# Editing an antibody Fv against a deazaflavin-dependent oxidoreductase

The target is a nitroreductase family deazaflavin-dependent oxidoreductase from Actinomycetes.

Target sequence: MESDATATDFNQPVIDEFRAHGGRVGGMFEGATLALLTTTGARTGRRRSSPVGWVSVDGRHVVVASAGGAPANPSWYTNLVADPRLTVENGTDTYAATAEILRGQDRADLWDRVIAVAPGYADYQNRTAREIPLIVIRRQ

Starting Fv, with heavy chain (HC) and light chain (LC) each numbered sequentially: VH: EVQLVESGGGLVQPGGSLRLSCAASGLTFKLFSMSWVRQAPGKGLEWVSVFRKNGRKYNADSVKGRFTISRDNSKNTLYLQMNSLRAEDTAVYYCARHSGIGEMDVWGQGTTVTVSS VL: DIQMTQSPSSLSASVGDRVTITCRASQSAYKYLNWYQQKPGKAPKLLIYATTILDSGVPSRFSGSGSGTDFTLTISSLQPEDFAIYYCQETSYYTHGITFGPGTKVDIK

Computed backbone of the complex, before any changes:
């Protein structure tokens, strides 16, 4: 995991554009559907926002802890394991939500549907030995 | 397995035109951004054009007004229409798939364009 | 547009040497920097993306570092199969263009 300053360098330009343009982000992210997740730091207690891919499958909203195929899970996933409550920004909508981390066959079944609509996540899975977590987001 | 195969290269006179094709297997084009990248003999890589997955298209300054990228999703094929060709357009032309933050993780083997009298 | 430079333009080194290649951007590319390896007569191959992340199957002797305008590719112990040209490539967040560095040729003694 990179330092706090390095993570800010990576994410902050995306966060700023997301908020300025109603959830639309350009450049290498052009055409992607993103959300911002604001989670409570498991170690620090501080609230922290992270941009994530936002996948809709069968009326369910799914976020994927791929971290671009990096070898470690992203911090926002670790935070949601410790405290599943979060704030979601999607488009111009902002709301409180609860995370459900899928495991076992439920995760496997959802994974197949996720990669059917967003096949880039299969490529990320091939880049790492860890099983990439799937999280269902439920609006409060 | 994802594979990209370029075709349509050849010998052409200055001012002429060619259309390059890149056929894909193992992926659905509309779900990915795709680029053409060229390499002149003995030279480095130069990005030429991109077709973003949202349909937006961008060209390098060196080819603006002369080259047009397009995509036929039903044929899983990317095209590069090259007009008003110049000697400096002589290169191997690669088709490449973008992933993640824009990294080109799949490349074709290239097709050679030679612009010469 | 972002201009990219690489240093050195070429080098020769022995098997087992540590090799460092530098890439500089004319304006910040943040962490949106990729590295490619190209062997003679072959298409480029993705090596490192997002500055530090190794593509699948890339040996652990390869590493990337940097942020902003200055980036480094390191080969900790050069192997005979590492003879290639190495390119950096930015996909800066604020531009629609894509820029490769001019390349660094690595020859094995």
């Amino acid at each position: 995991m990179e330092s706090d300053a390095t993570a800010t360098d990576f994410n902050q330009p995306v966060i700023d554009e997301f908020r300025a343009h109603g959830g639309r982000v350009g450049g290498m992210f052009e055409g992607a559907t993103l959300a911002l997740l604001t989670t409570t730091g498991a170690r620090t207690g501080r609230r922290r926002s992270s941009p994530v891919g936002w996948v809709s499958v069968d009326g369910r909203h799914v976020v994927v802890a791929s971290a671009g195929g990096a070898p470690a899970n992203p911090s926002w996933y670790t935070n949601l394991v410790a405290d599943p409550r979060l704030t979601v920004e999607n488009g111009t909508d902002t709301y409180a939500a609860t995370a459900e981390i899928l495991r076992g066959q439920d995760r496997a079944d959802l994974w197949d549907r996720v990669i059917a609509v967003a096949p880039g996540y299969a490529d990320y899975q091939n880049r790492t030995a860890r099983e990439i977590p799937l999280i269902v987001i439920r609006r409060q | 397995e994802v594979q990209l195969v370029e075709s349509g290269g050849g010998l052409v006179q200055p001012g002429g035109s060619l259309r390059l094709s890149c056929a894909a297997s193992g992926l659905t084009f509309k779900l990915f951004s795709m680029s053409w990248v060229r390499q002149a003999p003995g030279k480095g890589l130069e990005w030429v054009s991109v077709f973003r997955k949202n349909g937006r298209k961008y060209n390098a300054d060196s080819v603006k007004g002369r080259f047009t990228i397009s995509r036929d999703n039903s044929k899983n094929t990317l095209y590069l229409q090259m007009n008003s060709l110049r000697a400096e357009d002589t290169a191997v032309y690669y088709c490449a798939r973008h992933s993640g933050i824009g990294e080109m993780d799949v490349w074709g083997q290239g097709t050679t364009v030679t612009v010469s009298s | 547009d972002i201009q990219m430079t690489q240093s050195p333009s070429s080098l020769s080194a022995s098997v087992g040497d540590r090799v460092t290649i530098t890439c500089r951007a004319s304006q910040s590319a943040y962490k949106y920097l990729n590295w490619y390896q190209q062997k003679p007569g072959k298409a480029p191959k993705l090596l490192i993306y997002a500055t530090t992340i190794l593509d699948s199957g890339v040996p652990s002797r390869f590493s990337g570092s940097g942020s902003g305008t200055d980036f480094t590719l390191t080969i900790s112990s050069l192997q005979p199969e590492d003879f290639a040209i190495y390119y950096c490539q930015e996909t800066s967040y604020y531009t629609h263009g894509i820029t490769f560095g001019p390349g660094t040729k690595v020859d094995i003694k």

All structures and binding changes described here are computed predictions, not experimental observations.

1. The HC R52Y variant is examined for binding to the target, and the predicted result is a loss relative to the starting design. HC Arg52, in CDR-H2, only grazes target Gly27, Met28 and Glu30, yet with tyrosine there the complex has no reliable pose. Such faint contacts do not explain the loss, although a positive charge near the acidic Glu30 may matter more than they suggest. The arginine stays.

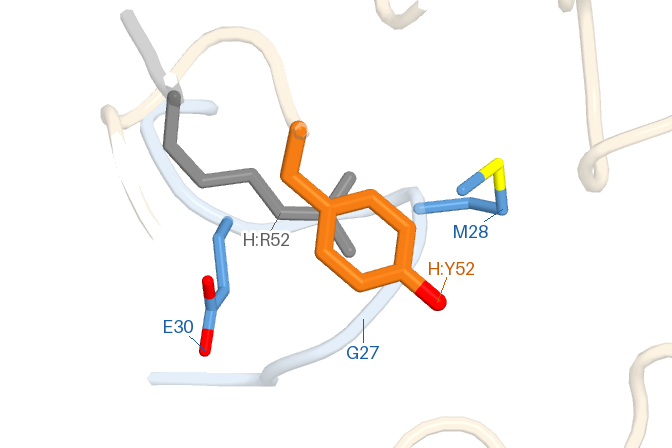
HC R52Y beside target Gly27, Met28 and Glu30, with the old side chain in gray, the new one in orange and target residues in blue. The close-ups each come from a single predicted structure, whose polar contacts are dashed; a bond that most other predictions lack is treated as absent in the text.

2. If HC G100F + LC T91L is tested, it is expected to come out far ahead of the starting design. In CDR-H3, HC Gly100 offers only a backbone hydrogen bond to target Tyr124. Phenylalanine keeps that bond and lays its ring against target Ala118, Gly120, Tyr121 and Tyr124, while HC Ile101 and Glu103 also gain hydrogen bonds to Tyr124. In CDR-L3, LC Leu91 rests on target Met28 as the threonine did, but with a wholly nonpolar side chain. Burying more hydrophobic surface probably accounts for the gain, though the credit cannot be divided between the edits. Both are carried forward.

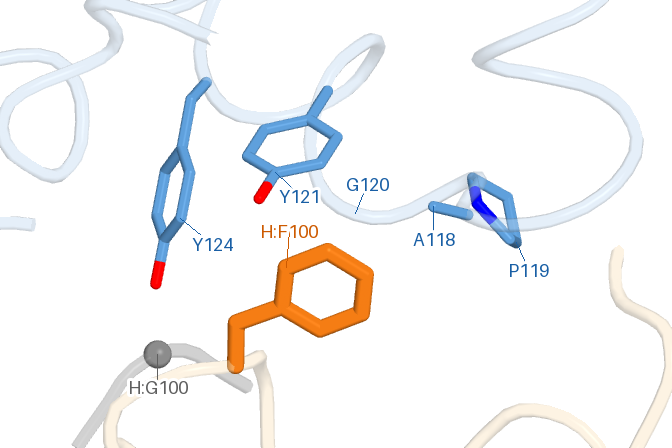
HC G100F with target Ala118, Pro119, Gly120, Tyr121 and Tyr124.

3. Introduced into the best design so far, HC R52H + LC Y49F produces a large loss in predicted binding. LC Tyr49, a framework residue, lies against target Gly68, Tyr124 and Arg127 and hydrogen-bonds to Arg127 and the Gly68 backbone. Phenylalanine lacks the hydroxyl for such bonds, and histidine at HC 52 is shorter than arginine and mostly neutral. The variant cannot be placed on the target with confidence, so either edit or both could be responsible. Neither is kept.

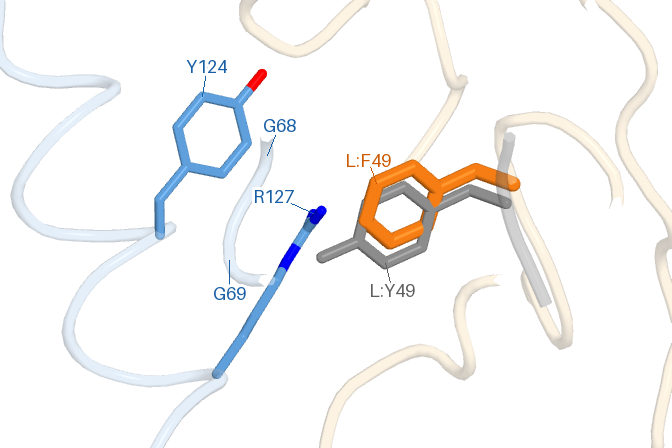
LC Y49F with target Gly68, Gly69, Tyr124 and Arg127.

4. For the HC L31K variant, the computed result is a gain in binding over the best design so far. HC Leu31, in CDR-H1, sits against target Pro119. Lysine preserves that contact and adds a hydrogen bond to the backbone of target Val117. It seems to suit this spot because its aliphatic stem can cover the proline while its amine reaches a carbonyl. HC Lys53 loses its contact with target Gly31, but the balance is favorable and the edit is retained.

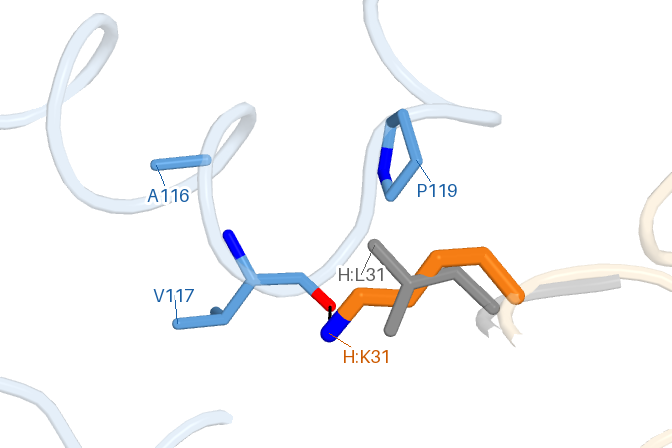
HC L31K with target Ala116, Val117 and Pro119.

5. Put to the test, LC Y49D + LC L91F is predicted to fall far behind the best design so far. No dependable pose emerges, so the explanation rests on what is removed. Aspartate might seem a natural partner for target Arg127, but it has neither the ring nor the reach with which LC Tyr49 spans target Gly68 and Arg127. Phenylalanine at LC 91 may also be too bulky where leucine meets target Met28. The effects cannot be separated, and both edits are dropped.

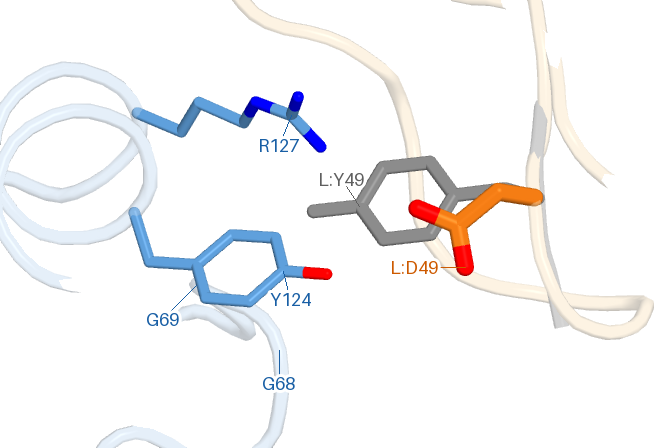
LC Y49D, laid onto the earlier design's pose, with target Gly68, Gly69, Tyr124 and Arg127.

6. Added to the best design so far, LC Y93H produces essentially no change in modelled binding. LC Tyr93, in CDR-L3, covers target Pro13, Val14, Glu17 and Gly26, with hydrogen bonds to Glu17 and the Gly26 backbone. The smaller histidine still contacts Pro13 and Glu17, keeps the bond to Glu17 and bonds to the Pro13 backbone. A polar ring at this helix appears to be enough, even with a smaller footprint. With nothing gained, the design keeps its tyrosine.

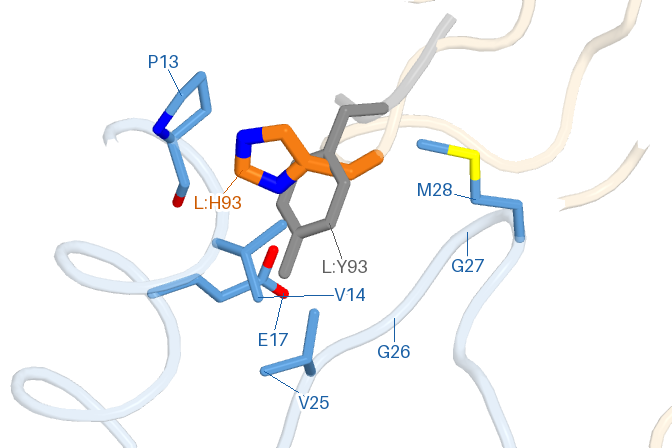
LC Y93H with target Pro13, Val14, Glu17 and the loop from Val25 to Met28.

7. With HC S99L + HC I101L, the prediction is stronger binding than in the best design so far. HC Ser99 scarcely reaches target Tyr124 and Arg127, whereas leucine settles against Asp123 and Tyr124. At HC 101, leucine retains the backbone hydrogen bond to Tyr124 but gives up the isoleucine's contacts with target Phe10 and Phe29 in this model. An unfavorable approach of HC Arg97 to target Arg127 also disappears. Fuller packing along the helix is a plausible cause, but neither edit is tried alone. Both go forward.

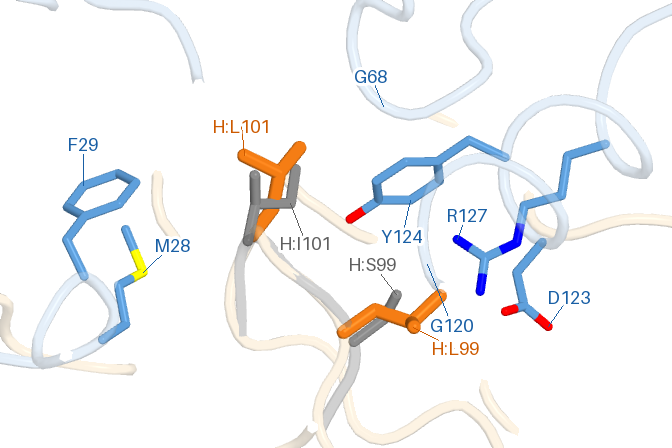
HC S99L + HC I101L with target Met28, Phe29, Gly68, Gly120, Asp123, Tyr124 and Arg127.

8. If tested, HC R52F + HC L99Y is expected to trail the best design so far by a wide margin. By now HC Arg52 forms a salt bridge with target Glu30, which phenylalanine cannot make. Tyrosine at HC 99 may crowd target Asp123 and Tyr124, where leucine fits, but there is no trustworthy pose in which to check this. Tyrosine, histidine and phenylalanine at HC 52 have each appeared in a losing variant, which suggests a need for arginine, although only tyrosine was tried by itself. The edits are discarded.

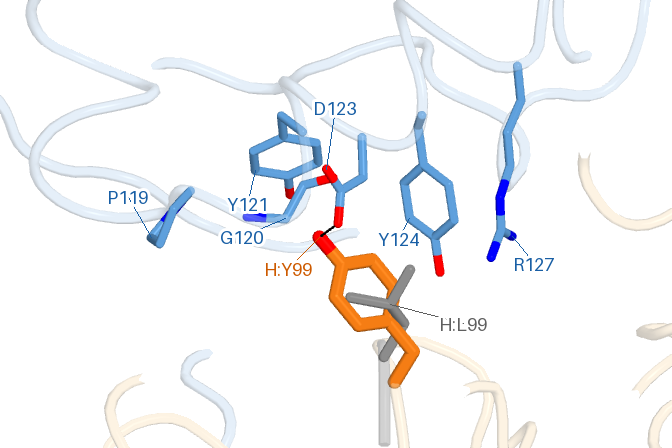
HC L99Y with target Pro119, Gly120, Tyr121, Asp123, Tyr124 and Arg127.

9. Introducing HC G102M + HC E103F lowers predicted binding relative to the best design so far. HC Met102 makes a real contact with target Met28, which the glycine only brushes. HC Phe103 stays against target Tyr124 but forfeits the glutamate's hydrogen bond to it and its salt bridge with target Arg127. Elsewhere, HC Arg52 gains bonds to the target backbone, while HC Asn54 and Leu101 lose their hydrogen bonds and HC Arg97 again lies near Arg127. The lost polar pairing probably outweighs the new packing, and neither edit is adopted.

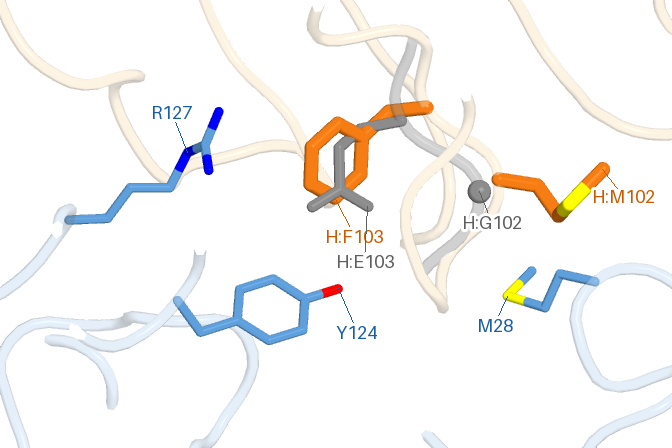
HC G102M + HC E103F with target Met28, Tyr124 and Arg127.

10. For the LC Y32F variant, computed binding is on a par with the best design so far. In CDR-L1, LC Tyr32 leans on target Val14, Met28 and Phe29, and phenylalanine leans on Phe10 and Met28. Either ring finds nonpolar partners, so the hydroxyl seems to matter little here. The tyrosine remains.

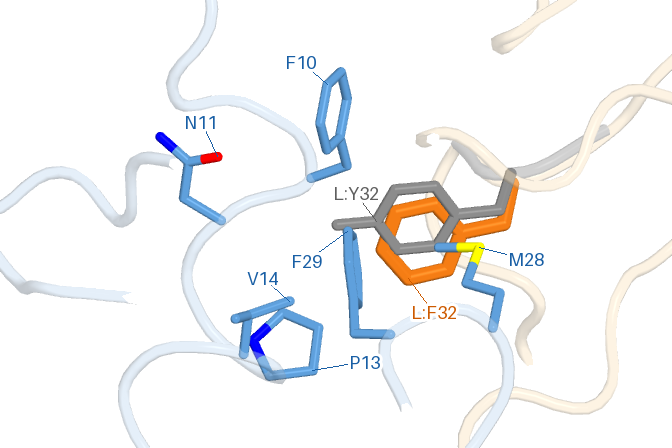
LC Y32F with target Phe10, Asn11, Pro13, Val14, Met28 and Phe29.

11. In a test, LC H96N is predicted to come out level with the best design so far. LC His96, in CDR-L3, lies at the limit of contact with target Glu30, and asparagine makes no persistent contact with the target. The position apparently contributes little with either residue, and the edit is left out.

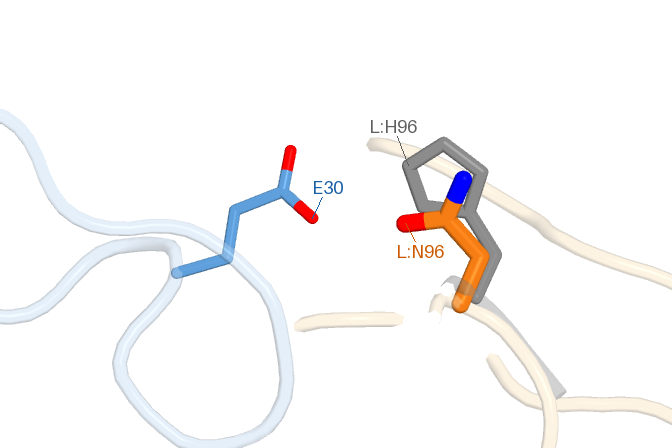
LC H96N with target Glu30.

12. Built into the best design so far, HC F100M + LC Y93H produces a gain in predicted binding. Before the change, HC Phe100 lies against target Phe29, Leu34 and Tyr124, having shifted since variant 2. Methionine lies along Gly120, Tyr121 and Tyr124 and keeps the backbone bond to Tyr124. LC His93 holds target Pro13 and Glu17 but sheds the tyrosine's contacts with Val14, Val25 and Gly27. HC Arg52 also gains packing against target Gly27, and LC Tyr49 against Tyr124. Since LC Y93H alone was neutral, the flexible methionine is the likelier source of the gain, although that comparison was made in an earlier design. Both edits are kept.

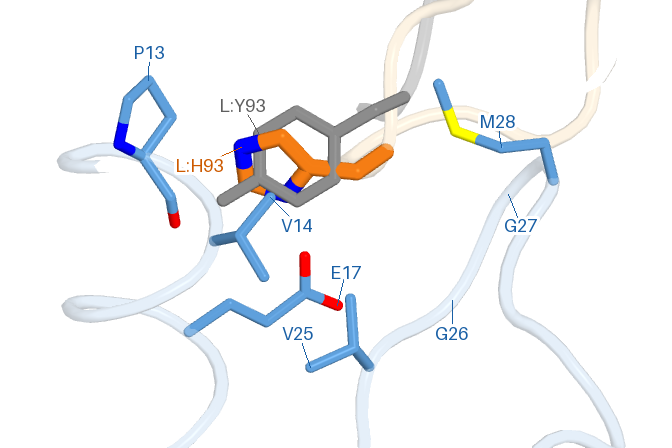
LC Y93H with target Pro13, Val14, Glu17, Val25, Gly26, Gly27 and Met28.

13. When HC K53T + HC R97M is examined, the modelled result is weaker binding than in the best design so far. HC Lys53 rests on target Ala32, while the shorter threonine merely skims Glu30 and Gly31. HC Arg97 forms a salt bridge with target Asp123, and methionine finds no lasting contact in its place. The bridge between HC Arg52 and target Glu30 is lost as well. Removing positive charge near these acidic residues is the likely cost, though the share of each edit is unknown. Both are set aside.

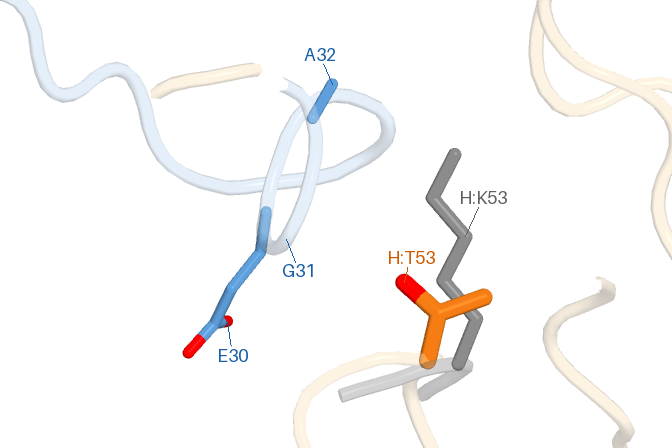
HC K53T with target Glu30, Gly31 and Ala32.

14. If LC I53R is tested, it is expected to be about even with the best design so far. In CDR-L2, arginine keeps the isoleucine's contact with target Ala70 and adds a hydrogen bond to the Ala67 backbone. However, HC Asp105 loses its salt bridge with target Arg127, and LC Tyr49 its contact with target Tyr124. These changes may simply cancel, and the isoleucine stays.

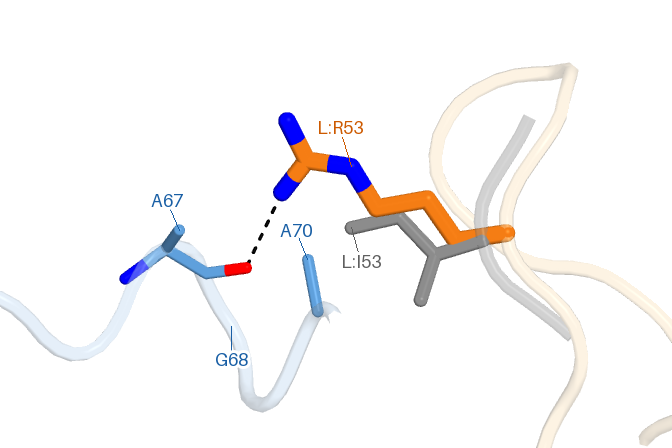
LC I53R with target Ala67, Gly68 and Ala70.

The best design overall is variant 12, which differs from the start by HC L31K + HC S99L + HC G100M + HC I101L + LC T91L + LC Y93H. It is predicted to bind far better than the starting Fv, and its interface is modelled with confidence.

Final sequence: VH: EVQLVESGGGLVQPGGSLRLSCAASGLTFKKFSMSWVRQAPGKGLEWVSVFRKNGRKYNADSVKGRFTISRDNSKNTLYLQMNSLRAEDTAVYYCARHLMLGEMDVWGQGTTVTVSS VL: DIQMTQSPSSLSASVGDRVTITCRASQSAYKYLNWYQQKPGKAPKLLIYATTILDSGVPSRFSGSGSGTDFTLTISSLQPEDFAIYYCQELSHYTHGITFGPGTKVDIK

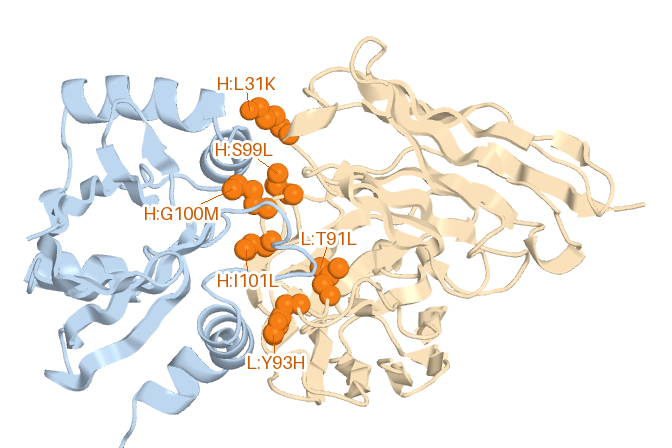
The whole final complex, with the target in pale blue, the binder in pale orange and side chains that differ from the start as orange spheres.

Against this target, the predictions favor a CDR-H3 that covers the helix from target Gly120 to Tyr124 with nonpolar side chains. Leucine at HC 99 and methionine at HC 100 do this, while the backbone at HC 100 and 101 hydrogen-bonds to Tyr124. Nearby, lysine at HC 31 combines packing on target Pro119 with a bond to the Val117 backbone. Target Met28 is well served by leucine at LC 91 and an aromatic ring at LC 32, and target Pro13 and Glu17 by a hydrogen-bonding ring, histidine or tyrosine, at LC 93.

Around this packing, the predictions favor matched charges and hydrogen bonds. Target Glu30 pairs with HC Arg52 and Arg56, supported by HC Asn54 and Tyr58, and target Asp123 pairs with HC Arg97. Target Arg127 is met by HC Glu103, HC Asp105 and LC Asp55, with LC Tyr49 linking it to target Gly68. The changes to avoid are rings at HC 52, replacement of LC Tyr49, bulky aromatics at HC 99 or LC 91, and nonpolar residues in place of the salt bridges at HC 97 and 103. Apart from HC R52Y, these warnings come from paired edits, so each is less certain on its own.